A helical minibinder against an SRPBCC domain

A tryptophan, with its broad indole ring, was the most distinctive residue of the helical site on this target, an SRPBCC domain-containing protein from a Bacteroidota bacterium. The binder was a 92-residue minibinder. All structures and binding effects described here were computed rather than observed.

The target sequence: MTKTSLQQQTTIHALPSKVWKVLTHPSYVNQHLHDDGSIVSDWTEGSSIQKVEDTDETKQLIYVGRVLETVPGMLLKFSFREGDTSIYIITTYELIVAGDGVELKMKCEGFTATQTEYLIRVQQANLLLKKIKWLAEYS

The starting binder: SSFEEEEEEKERLEEYKEEMEELIEQIEKLIKQIEKELEDLKEMKKKVKKDDDDPKEEKEEKIKSLEEMIEDLEKQQEELEEQIEEIRKKLQ

The predicted pose of the binder on its target:
């Protein structure tokens, strides 16, 4: 059995604007969207997502993804390169106001996984959501 | 059994071996991703401990939450390493 997408969610006790800041703002984005260097993007629809790598001699901008769709405070969809591979994972975040907090839904697609690999990816997605939750609620 | 049956069985065994080796490689990549995440969570924990502005109870809550996340990842890593061992035993 082969899986090509996953969806997980968590409840975050913070304002939608704080969750959005955690997802997109430079002070937070490298804490959950990690790839060895600093991630920069305008986080507007169509903008690139680039990695800044400092070497002893130069700073280099490396393309690692693209913002596909954005509705500030509600929806963020982007592609992002998985490690050093040629595989781009499409991630969709939906922020749904629920009571005095936010239900954050995360969908990832574009991978191919066996059942075992899928379960591991689901566990990693849940831990990523817990990290985002922690950042939104405590920082 | 015929010669054709022996050749088909060799092909099935080689395909199985190749599939298992690919699975090990994928698990190793996931373990490396977990190692990076563990480093990040441990760094976040250090920053919380160094923050002199937070009340003691707030610090303790933040640290407990991070420790639970770290423990869960360490358990996942251990389970993945066990899966690799089981696969390698099947290939011996």
């Amino acid at each position: 059995m082969t899986k090509t997408s996953l969806q997980q969610q968590t409840t975050i006790h913070a304002l939608p604007s704080k969750v959005w800041k955690v997802l997109t703002h430079p002070s937070y984005v490298n804490q959950h969207l990690h790839d060895d260097g600093s991630i920069v993007s305008d986080w507007t629809e169509g903008s690139s997502i680039q990695k800044v790598e400092d070497t002893d001699e130069t700073k280099q901008l490396i393309y690692v993804g693209r913002v596909l769709e954005t509705v500030p405070g509600m929806l963020l969809k982007f592609s992002f390169r998985e490690g050093d591979t040629s595989i781009y994972i499409i991630t969709t975040y939906e922020l749904i106001v629920a009571g005095d907090g936010v239900e954050l839904k995360m969908k990832c697609e574009g991978f191919t996984a066996t059942q075992t690999e899928y379960l591991i990816r689901v566990q990693q997605a849940n831990l990523l959501l817990k990290k985002i939750k922690w950042l939104a609620e405590y920082s | 059994s015929s010669f054709e049956e022996e050749e088909e069985e060799k092909e099935r065994l080689e395909e199985y071996k190749e599939e298992m080796e690919e699975l090990i490689e994928q698990i190793e990549k996931l373990i490396k991703q977990i190692e990076k995440e563990l480093e990040d969570l441990k760094e976040m924990k250090k920053k919380v401990k160094k923050d002199d502005d937070d009340p003691k109870e707030e610090k303790e809550e933040k640290i407990k939450s991070l420790e639970e996340m770290i423990e869960d990842l360490e358990k996942q890593q251990e389970e993945l390493e066990e899966q690799i061992e089981e696969i390698r035993k099947k290939l011996q």

Two binder helices lay along the site. At one end, the binder's Met44, Val48 and Leu66 gathered around the target's Trp134, near Tyr138. The middle offered the target's Lys130, Lys131 and Leu127, and the far end its Gln124, Gln123, Ile120, Glu117 and Thr116. Each variant carried one binder edit and was compared with the parent sequence, the best design up to that point.

Leu41 to Phe, in the first helix, seemed to enhance predicted affinity. The leucine had only grazed the target's Lys131, whereas the ring rested against it, probably making use of the lysine's hydrocarbon stem. Packing also shifted elsewhere, so the ring's own contact may not have been the whole cause. The edit was kept.

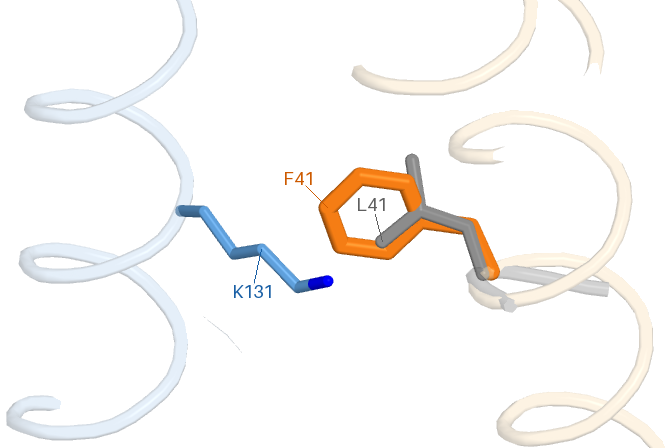
Leu41 to Phe beside the target's Lys131, with the old binder laid onto the new pose; in close-ups the old side chain is gray, the new one orange and target residues blue. In every panel, a dashed line is a polar contact in that particular model; some don't hold up in repeat predictions, and the text doesn't count them.

With Lys62 to Glu, in the second helix, predicted binding worsened greatly. The lysine had leaned against the target's Tyr138, and with glutamate no reliable pose emerged. A long, positive side chain can suit an aromatic ring in a way that a shorter acid cannot, though without a pose this remained conjecture. Lys62 stayed.

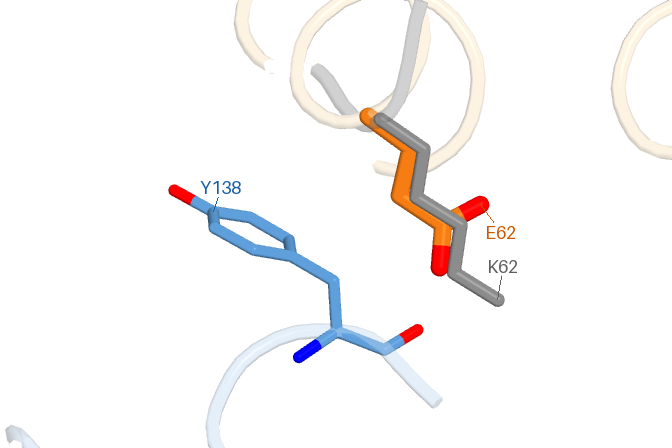
Lys62 to Glu, with the target's Tyr138.

Gln26 to Leu likely made a tighter binder than the parent sequence. In the first helix, glutamine had both touched and hydrogen-bonded to the target's Glu117, while leucine kept only the packing. An exposed hydrogen bond competes with water, and a nonpolar, helix-favoring residue may have been worth more. Leu26 was carried forward.

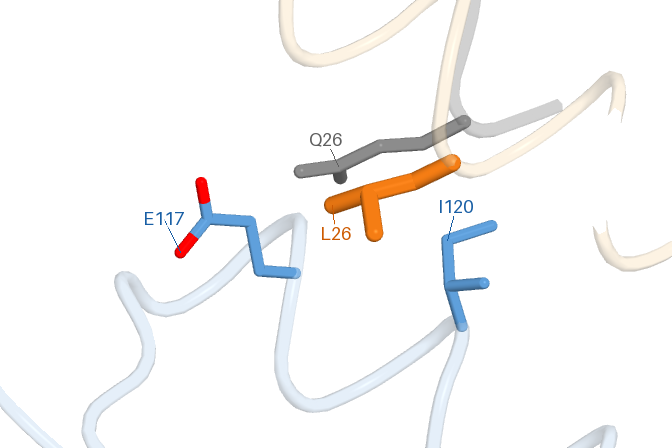
Gln26 to Leu, with the target's Glu117 and Ile120.

When Glu67 was changed to Gln, the variant roughly matched the parent sequence in predicted binding. Neither side chain at this second-helix position made lasting contact with the target, so removing the charge presumably mattered little. The edit was set aside.

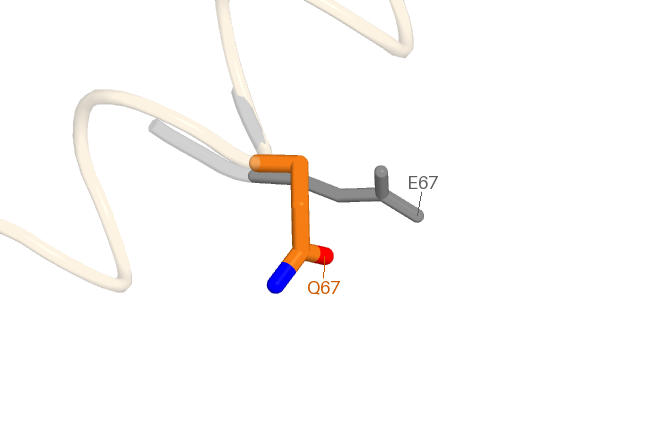
Glu67 to Gln, with no target residue near enough to draw.

The computed outcome for Glu61 to Arg, in the second helix, was a wash. Both residues lay against the target's Tyr138 despite their opposite charges, suggesting that the contact relied on their flexible stems. The binder's Leu73 regained contact with the target's Leu127, to no evident benefit, and Glu61 remained.

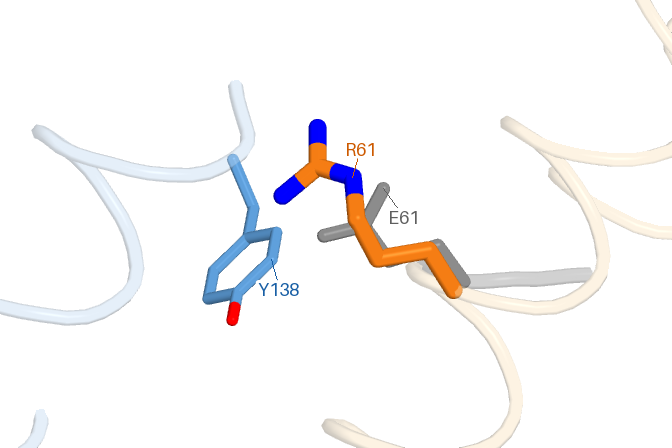
Glu61 to Arg, with the target's Tyr138.

Once Leu23 became Ser, the binder was predicted to hold the target more tightly. This first-helix leucine had pressed against the target's Thr116, which serine hardly reached. Meanwhile the binder's Gln33 gained packing and a hydrogen bond with the target's Gln124, and the binder's Glu22 no longer sat near the like-charged target Glu117. Removing bulk may have let the helix settle better. Ser23 was retained.

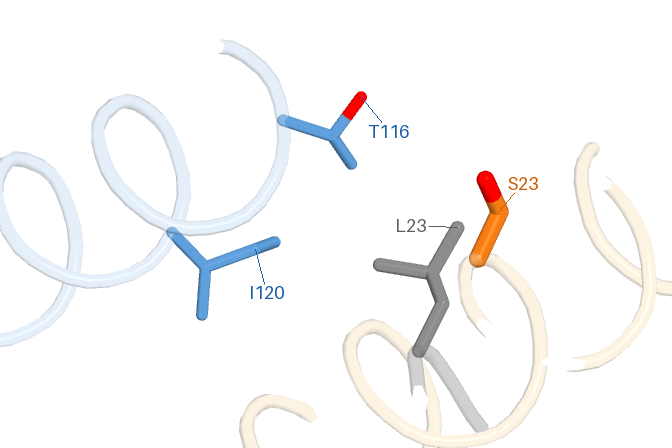
Leu23 to Ser, with the target's Thr116 and Ile120.

Leu66 to Tyr seemed to diminish predicted affinity sharply. Either residue reached from the second helix to the target's Trp134, but with tyrosine the binder's Asp40 lost its salt bridge to Lys131, its Gln33 lost packing against Gln124, and its Glu22 again approached Glu117. The larger ring probably nudged the binder out of its fit, and the edit was rejected.

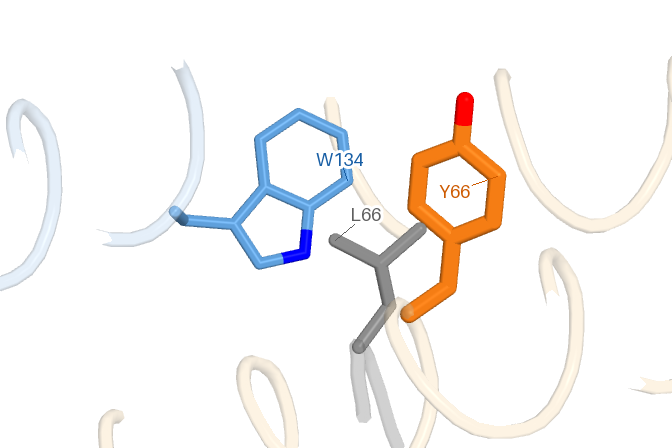
Leu66 to Tyr, with the target's Trp134.

For Glu37 to Asn, in the first helix, modelled binding worsened. Glutamate had formed a salt bridge with the target's Lys131. Asparagine hydrogen-bonded to that lysine and touched the target's Leu127, but these neutral contacts apparently did not repay the lost charge pairing. Glu37 was left in place.

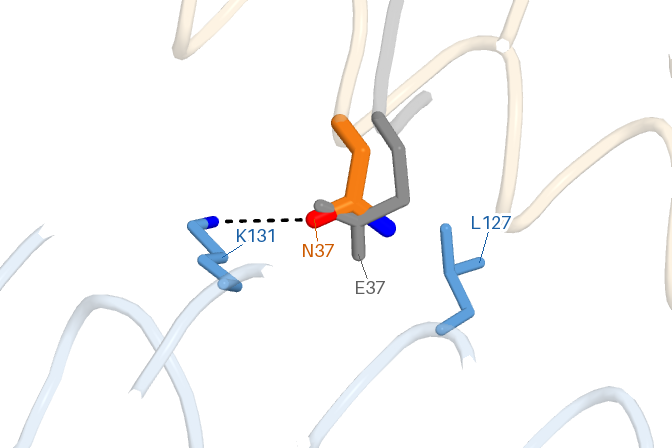
Glu37 to Asn, with the target's Leu127 and Lys131.

Ile34 to Leu likely left the binder neither tighter nor looser. Both isomers merely brushed the target's Leu127 from the first helix, so moving the branch point changed little at the interface. The parent sequence stood.

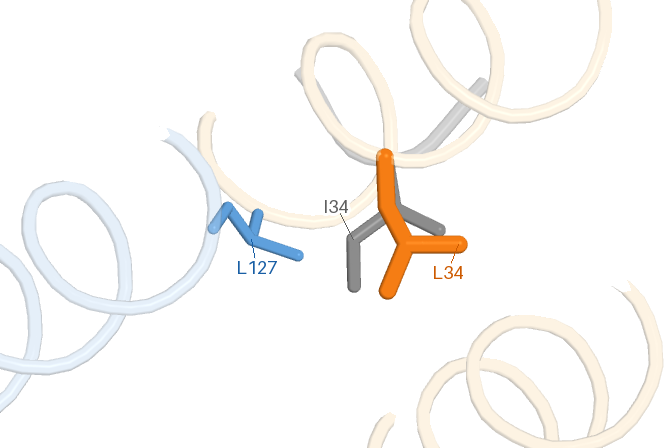
Ile34 to Leu, with the target's Leu127.

When Val48 was changed to Ser, the parent sequence was by far the better predicted binder. Although it had touched the target's Trp134 at the start, this first-helix valine had no steady target contact in the parent sequence, and neither did serine. The variant took a different pose. Direct contacts did not explain the loss; valine may have supported the binder's own nonpolar packing. It was preserved.

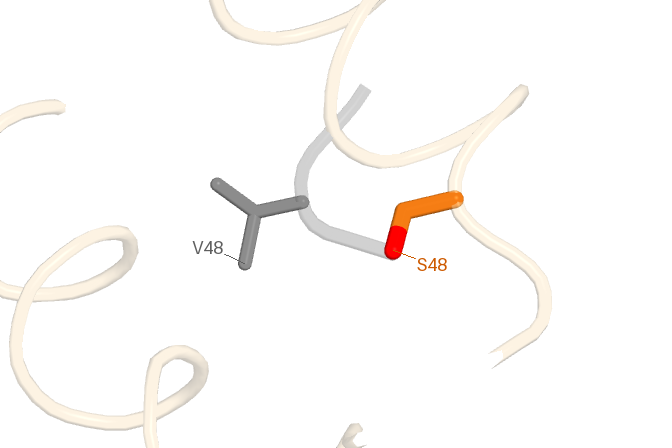
Val48 to Ser, with the old binder laid onto the new pose and no target residue near enough to draw.

The predicted outcome for Asp40 to Glu, in the first helix, was a loss. Both acids formed a salt bridge with the target's Lys131, but the binder's Gln33 lost its packing against the target's Gln124. The extra methylene may have disturbed how the helix sat, so the same charge was not enough. Asp40 stayed.

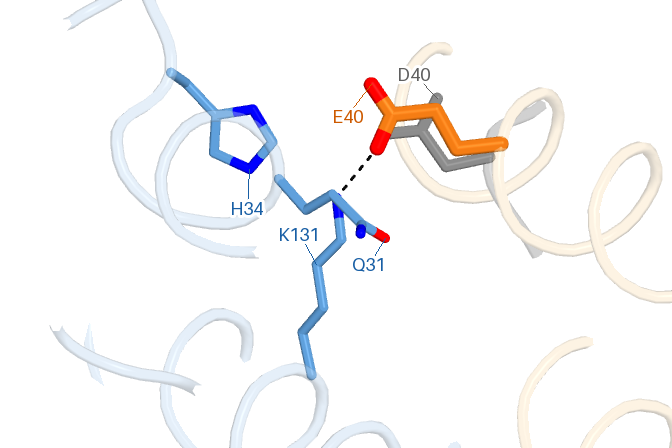
Asp40 to Glu, with the target's Gln31, His34 and Lys131.

Once Leu30 became Tyr, the binder was expected to bind more tightly. Leucine had met the target's Ile120 and Gln123, and the broader ring extended this to Gln124, plausibly suiting a patch that mixed hydrocarbon with amides. Further along the first helix, the binder's Glu37 and Phe41 gained contact with Leu127, and its Val48 with Trp134. The binder's Gln33 left Leu127, and its Ser65 lost a hydrogen bond to Trp134. Tyr30 joined the parent sequence.

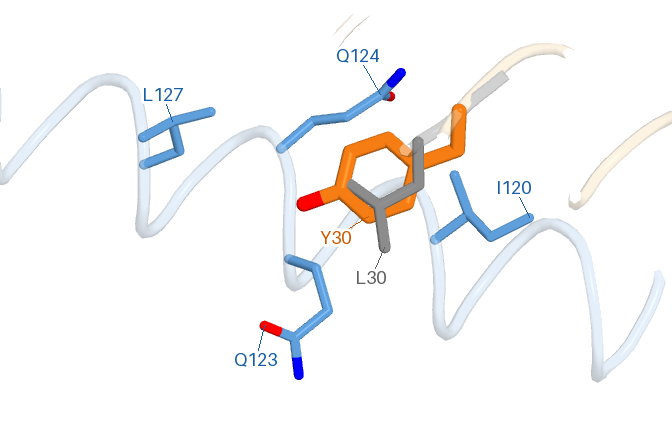
Leu30 to Tyr, with the target's Ile120, Gln123, Gln124 and Leu127.

Glu61 to Arg, tried on this new parent sequence, seemed to leave predicted affinity intact. Arginine now only skimmed the target's Tyr138, where glutamate had rested, and the binder's Asp40 lost its salt bridge to Lys131. Neither contact appeared decisive, and the edit was not adopted.

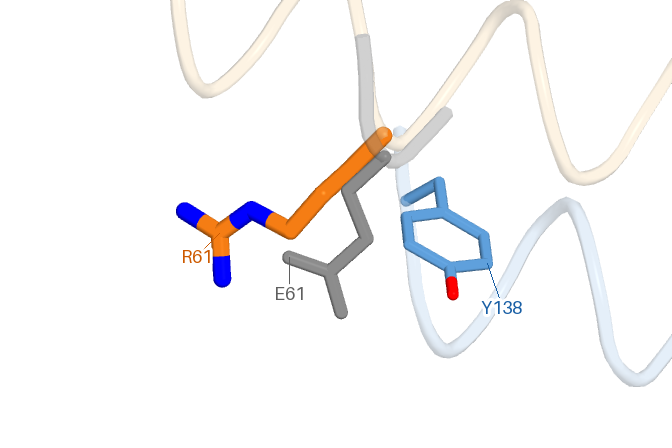
Glu61 to Arg in the Tyr30 background, with the target's Tyr138.

With Glu79 to Gln, in the second helix, modelled binding held. Neither the acid nor the amide engaged the target consistently, which probably made the charge unimportant. Glu79 remained.

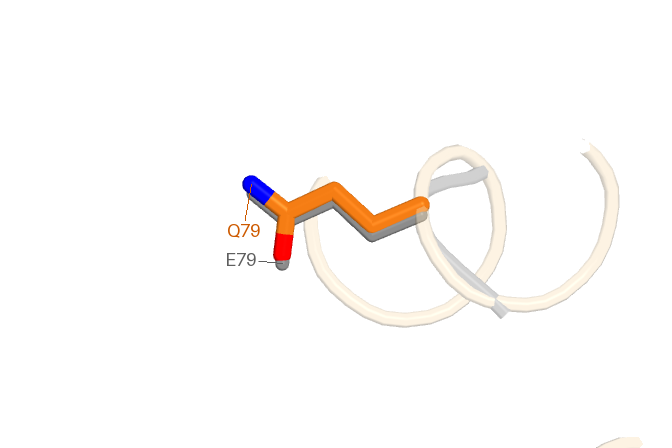
Glu79 to Gln, with no target residue near enough to draw.

Ser65 to Gly likely made the binder no tighter and no looser. Serine had touched the target's Tyr138 from the second helix, while glycine just brushed Trp134. The binder's Lys62 gained a backbone hydrogen bond to Trp134, but its Glu61 left Tyr138 and its Asp40 lost the Lys131 bridge. These changes may have offset one another, and serine stayed.

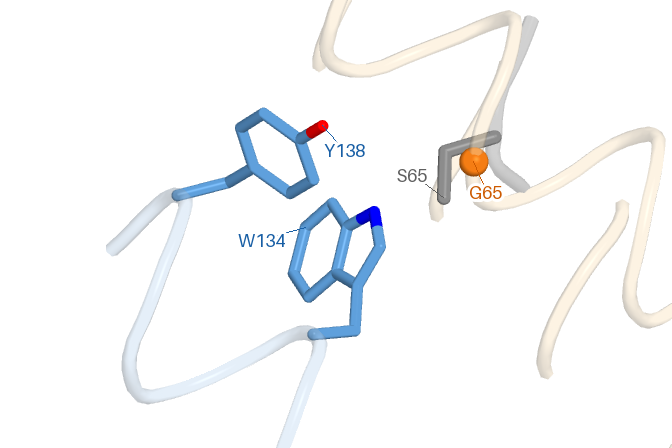
Ser65 to Gly, with the target's Trp134 and Tyr138.

When Gln83 was changed to Ile, the variant about equalled the parent sequence in computed binding. Neither residue at this second-helix position had a steady partner on the target, leaving the added hydrocarbon no target surface to cover. The bridge from the binder's Asp40 to Lys131 again lapsed without apparent cost. The edit was dropped.

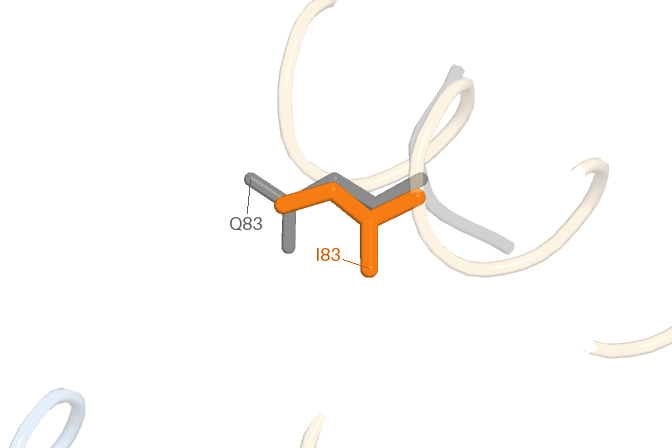
Gln83 to Ile, with no target residue near enough to draw.

The predicted outcome for Gln76 to Asn, in the second helix, was essentially no change. Glutamine had scarcely met the target's Gln123, whereas the shorter amide hydrogen-bonded to it. Such a bond may only have replaced one to water, and Gln76 was kept.

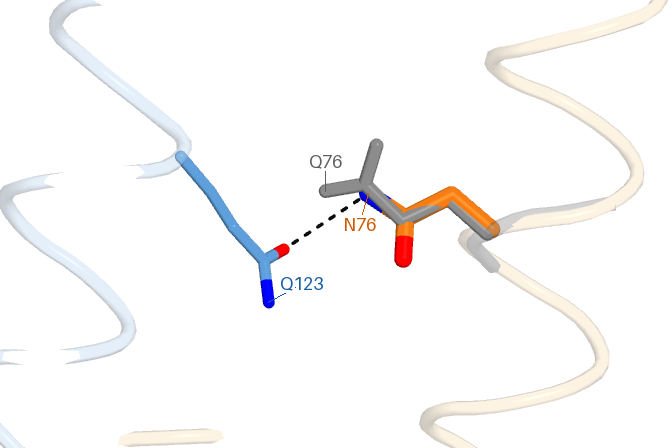
Gln76 to Asn, with the target's Gln123.

Once Glu61 became Trp, the binder was predicted to bind more loosely. The indole made only glancing contact with the target's Tyr138, where glutamate had lain against the ring. Arginine had lost as much contact without penalty, so tryptophan's rigid, nonpolar bulk was the likelier cause. The edit was discarded.

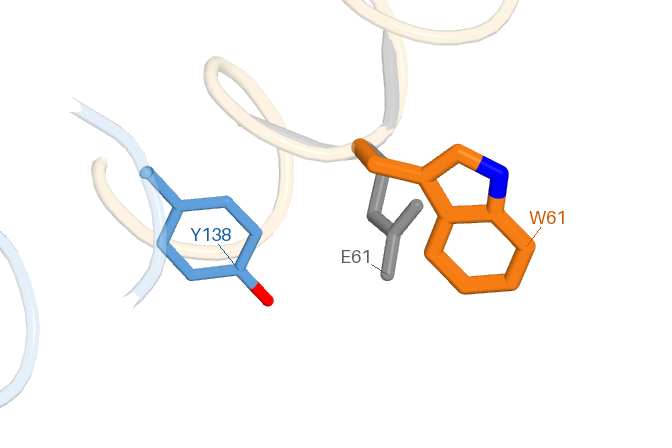
Glu61 to Trp, with the target's Tyr138.

Leu73 to Asp, in the second helix, seemed to diminish predicted affinity greatly. Leucine had nestled against the target's Leu127, while aspartate formed a salt bridge with Lys130 instead. The binder's Ser65 regained its hydrogen bond to Trp134, but its Phe41 lost both Leu127 and Lys131, and its Glu37 lost the Lys131 bridge. A charge in this nonpolar cluster probably unsettled the middle of the interface. Leu73 was retained.

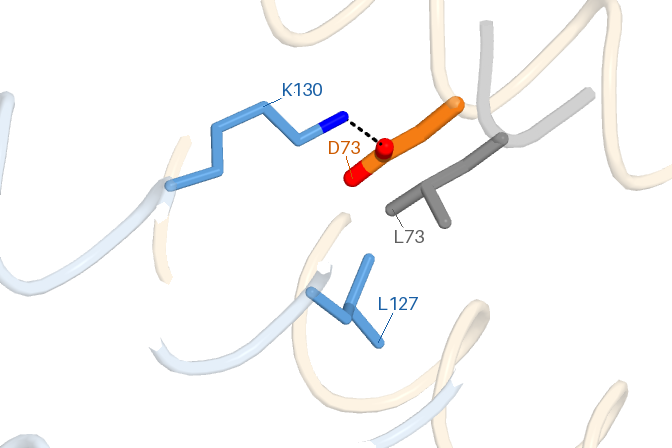
Leu73 to Asp, with the target's Leu127 and Lys130.

The best design overall combined Leu41 to Phe, Gln26 to Leu, Leu23 to Ser and Leu30 to Tyr, all in the first helix. It was predicted to bind far better than the starting binder, with a confidently modelled interface.

Its sequence: SSFEEEEEEKERLEEYKEEMEESIELIEKYIKQIEKELEDFKEMKKKVKKDDDDPKEEKEEKIKSLEEMIEDLEKQQEELEEQIEEIRKKLQ

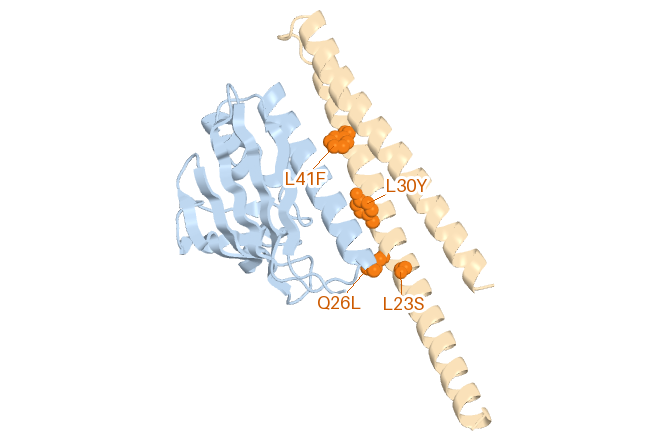
The whole final complex, with the target pale blue, the binder pale orange and the side chains that differ from the start as orange spheres.

The predictions favored a binder that followed the target's helical face with well-fitted nonpolar side chains. Around the target's Trp134 these were Met44, Val48, Leu66 and Met69, and over its Leu127 they were Phe41 and Leu73. At the far end, the models preferred the binder's Tyr30 across Ile120, Gln123 and Gln124, its Leu26 against Glu117 and a small Ser23 near Thr116, with its Gln33 hydrogen-bonding to Gln124. Charges bordered this strip: the binder's Glu37 and short Asp40 paired with Lys131, its Asp72 paired with Lys130, and its Lys62 lay against Tyr138 and bonded to that residue's backbone.

The predictions argued against an acid at binder position 62 or 73, a small polar residue at 48, a bulky ring at 61 or 66, a neutral amide at 37 and a longer acid at 40. The edits tried at 34, 65, 67, 76, 79 and 83 made little difference. On this target, a new hydrogen bond or salt bridge did not by itself improve predicted binding, and it was a poor trade for the nonpolar packing at Leu127.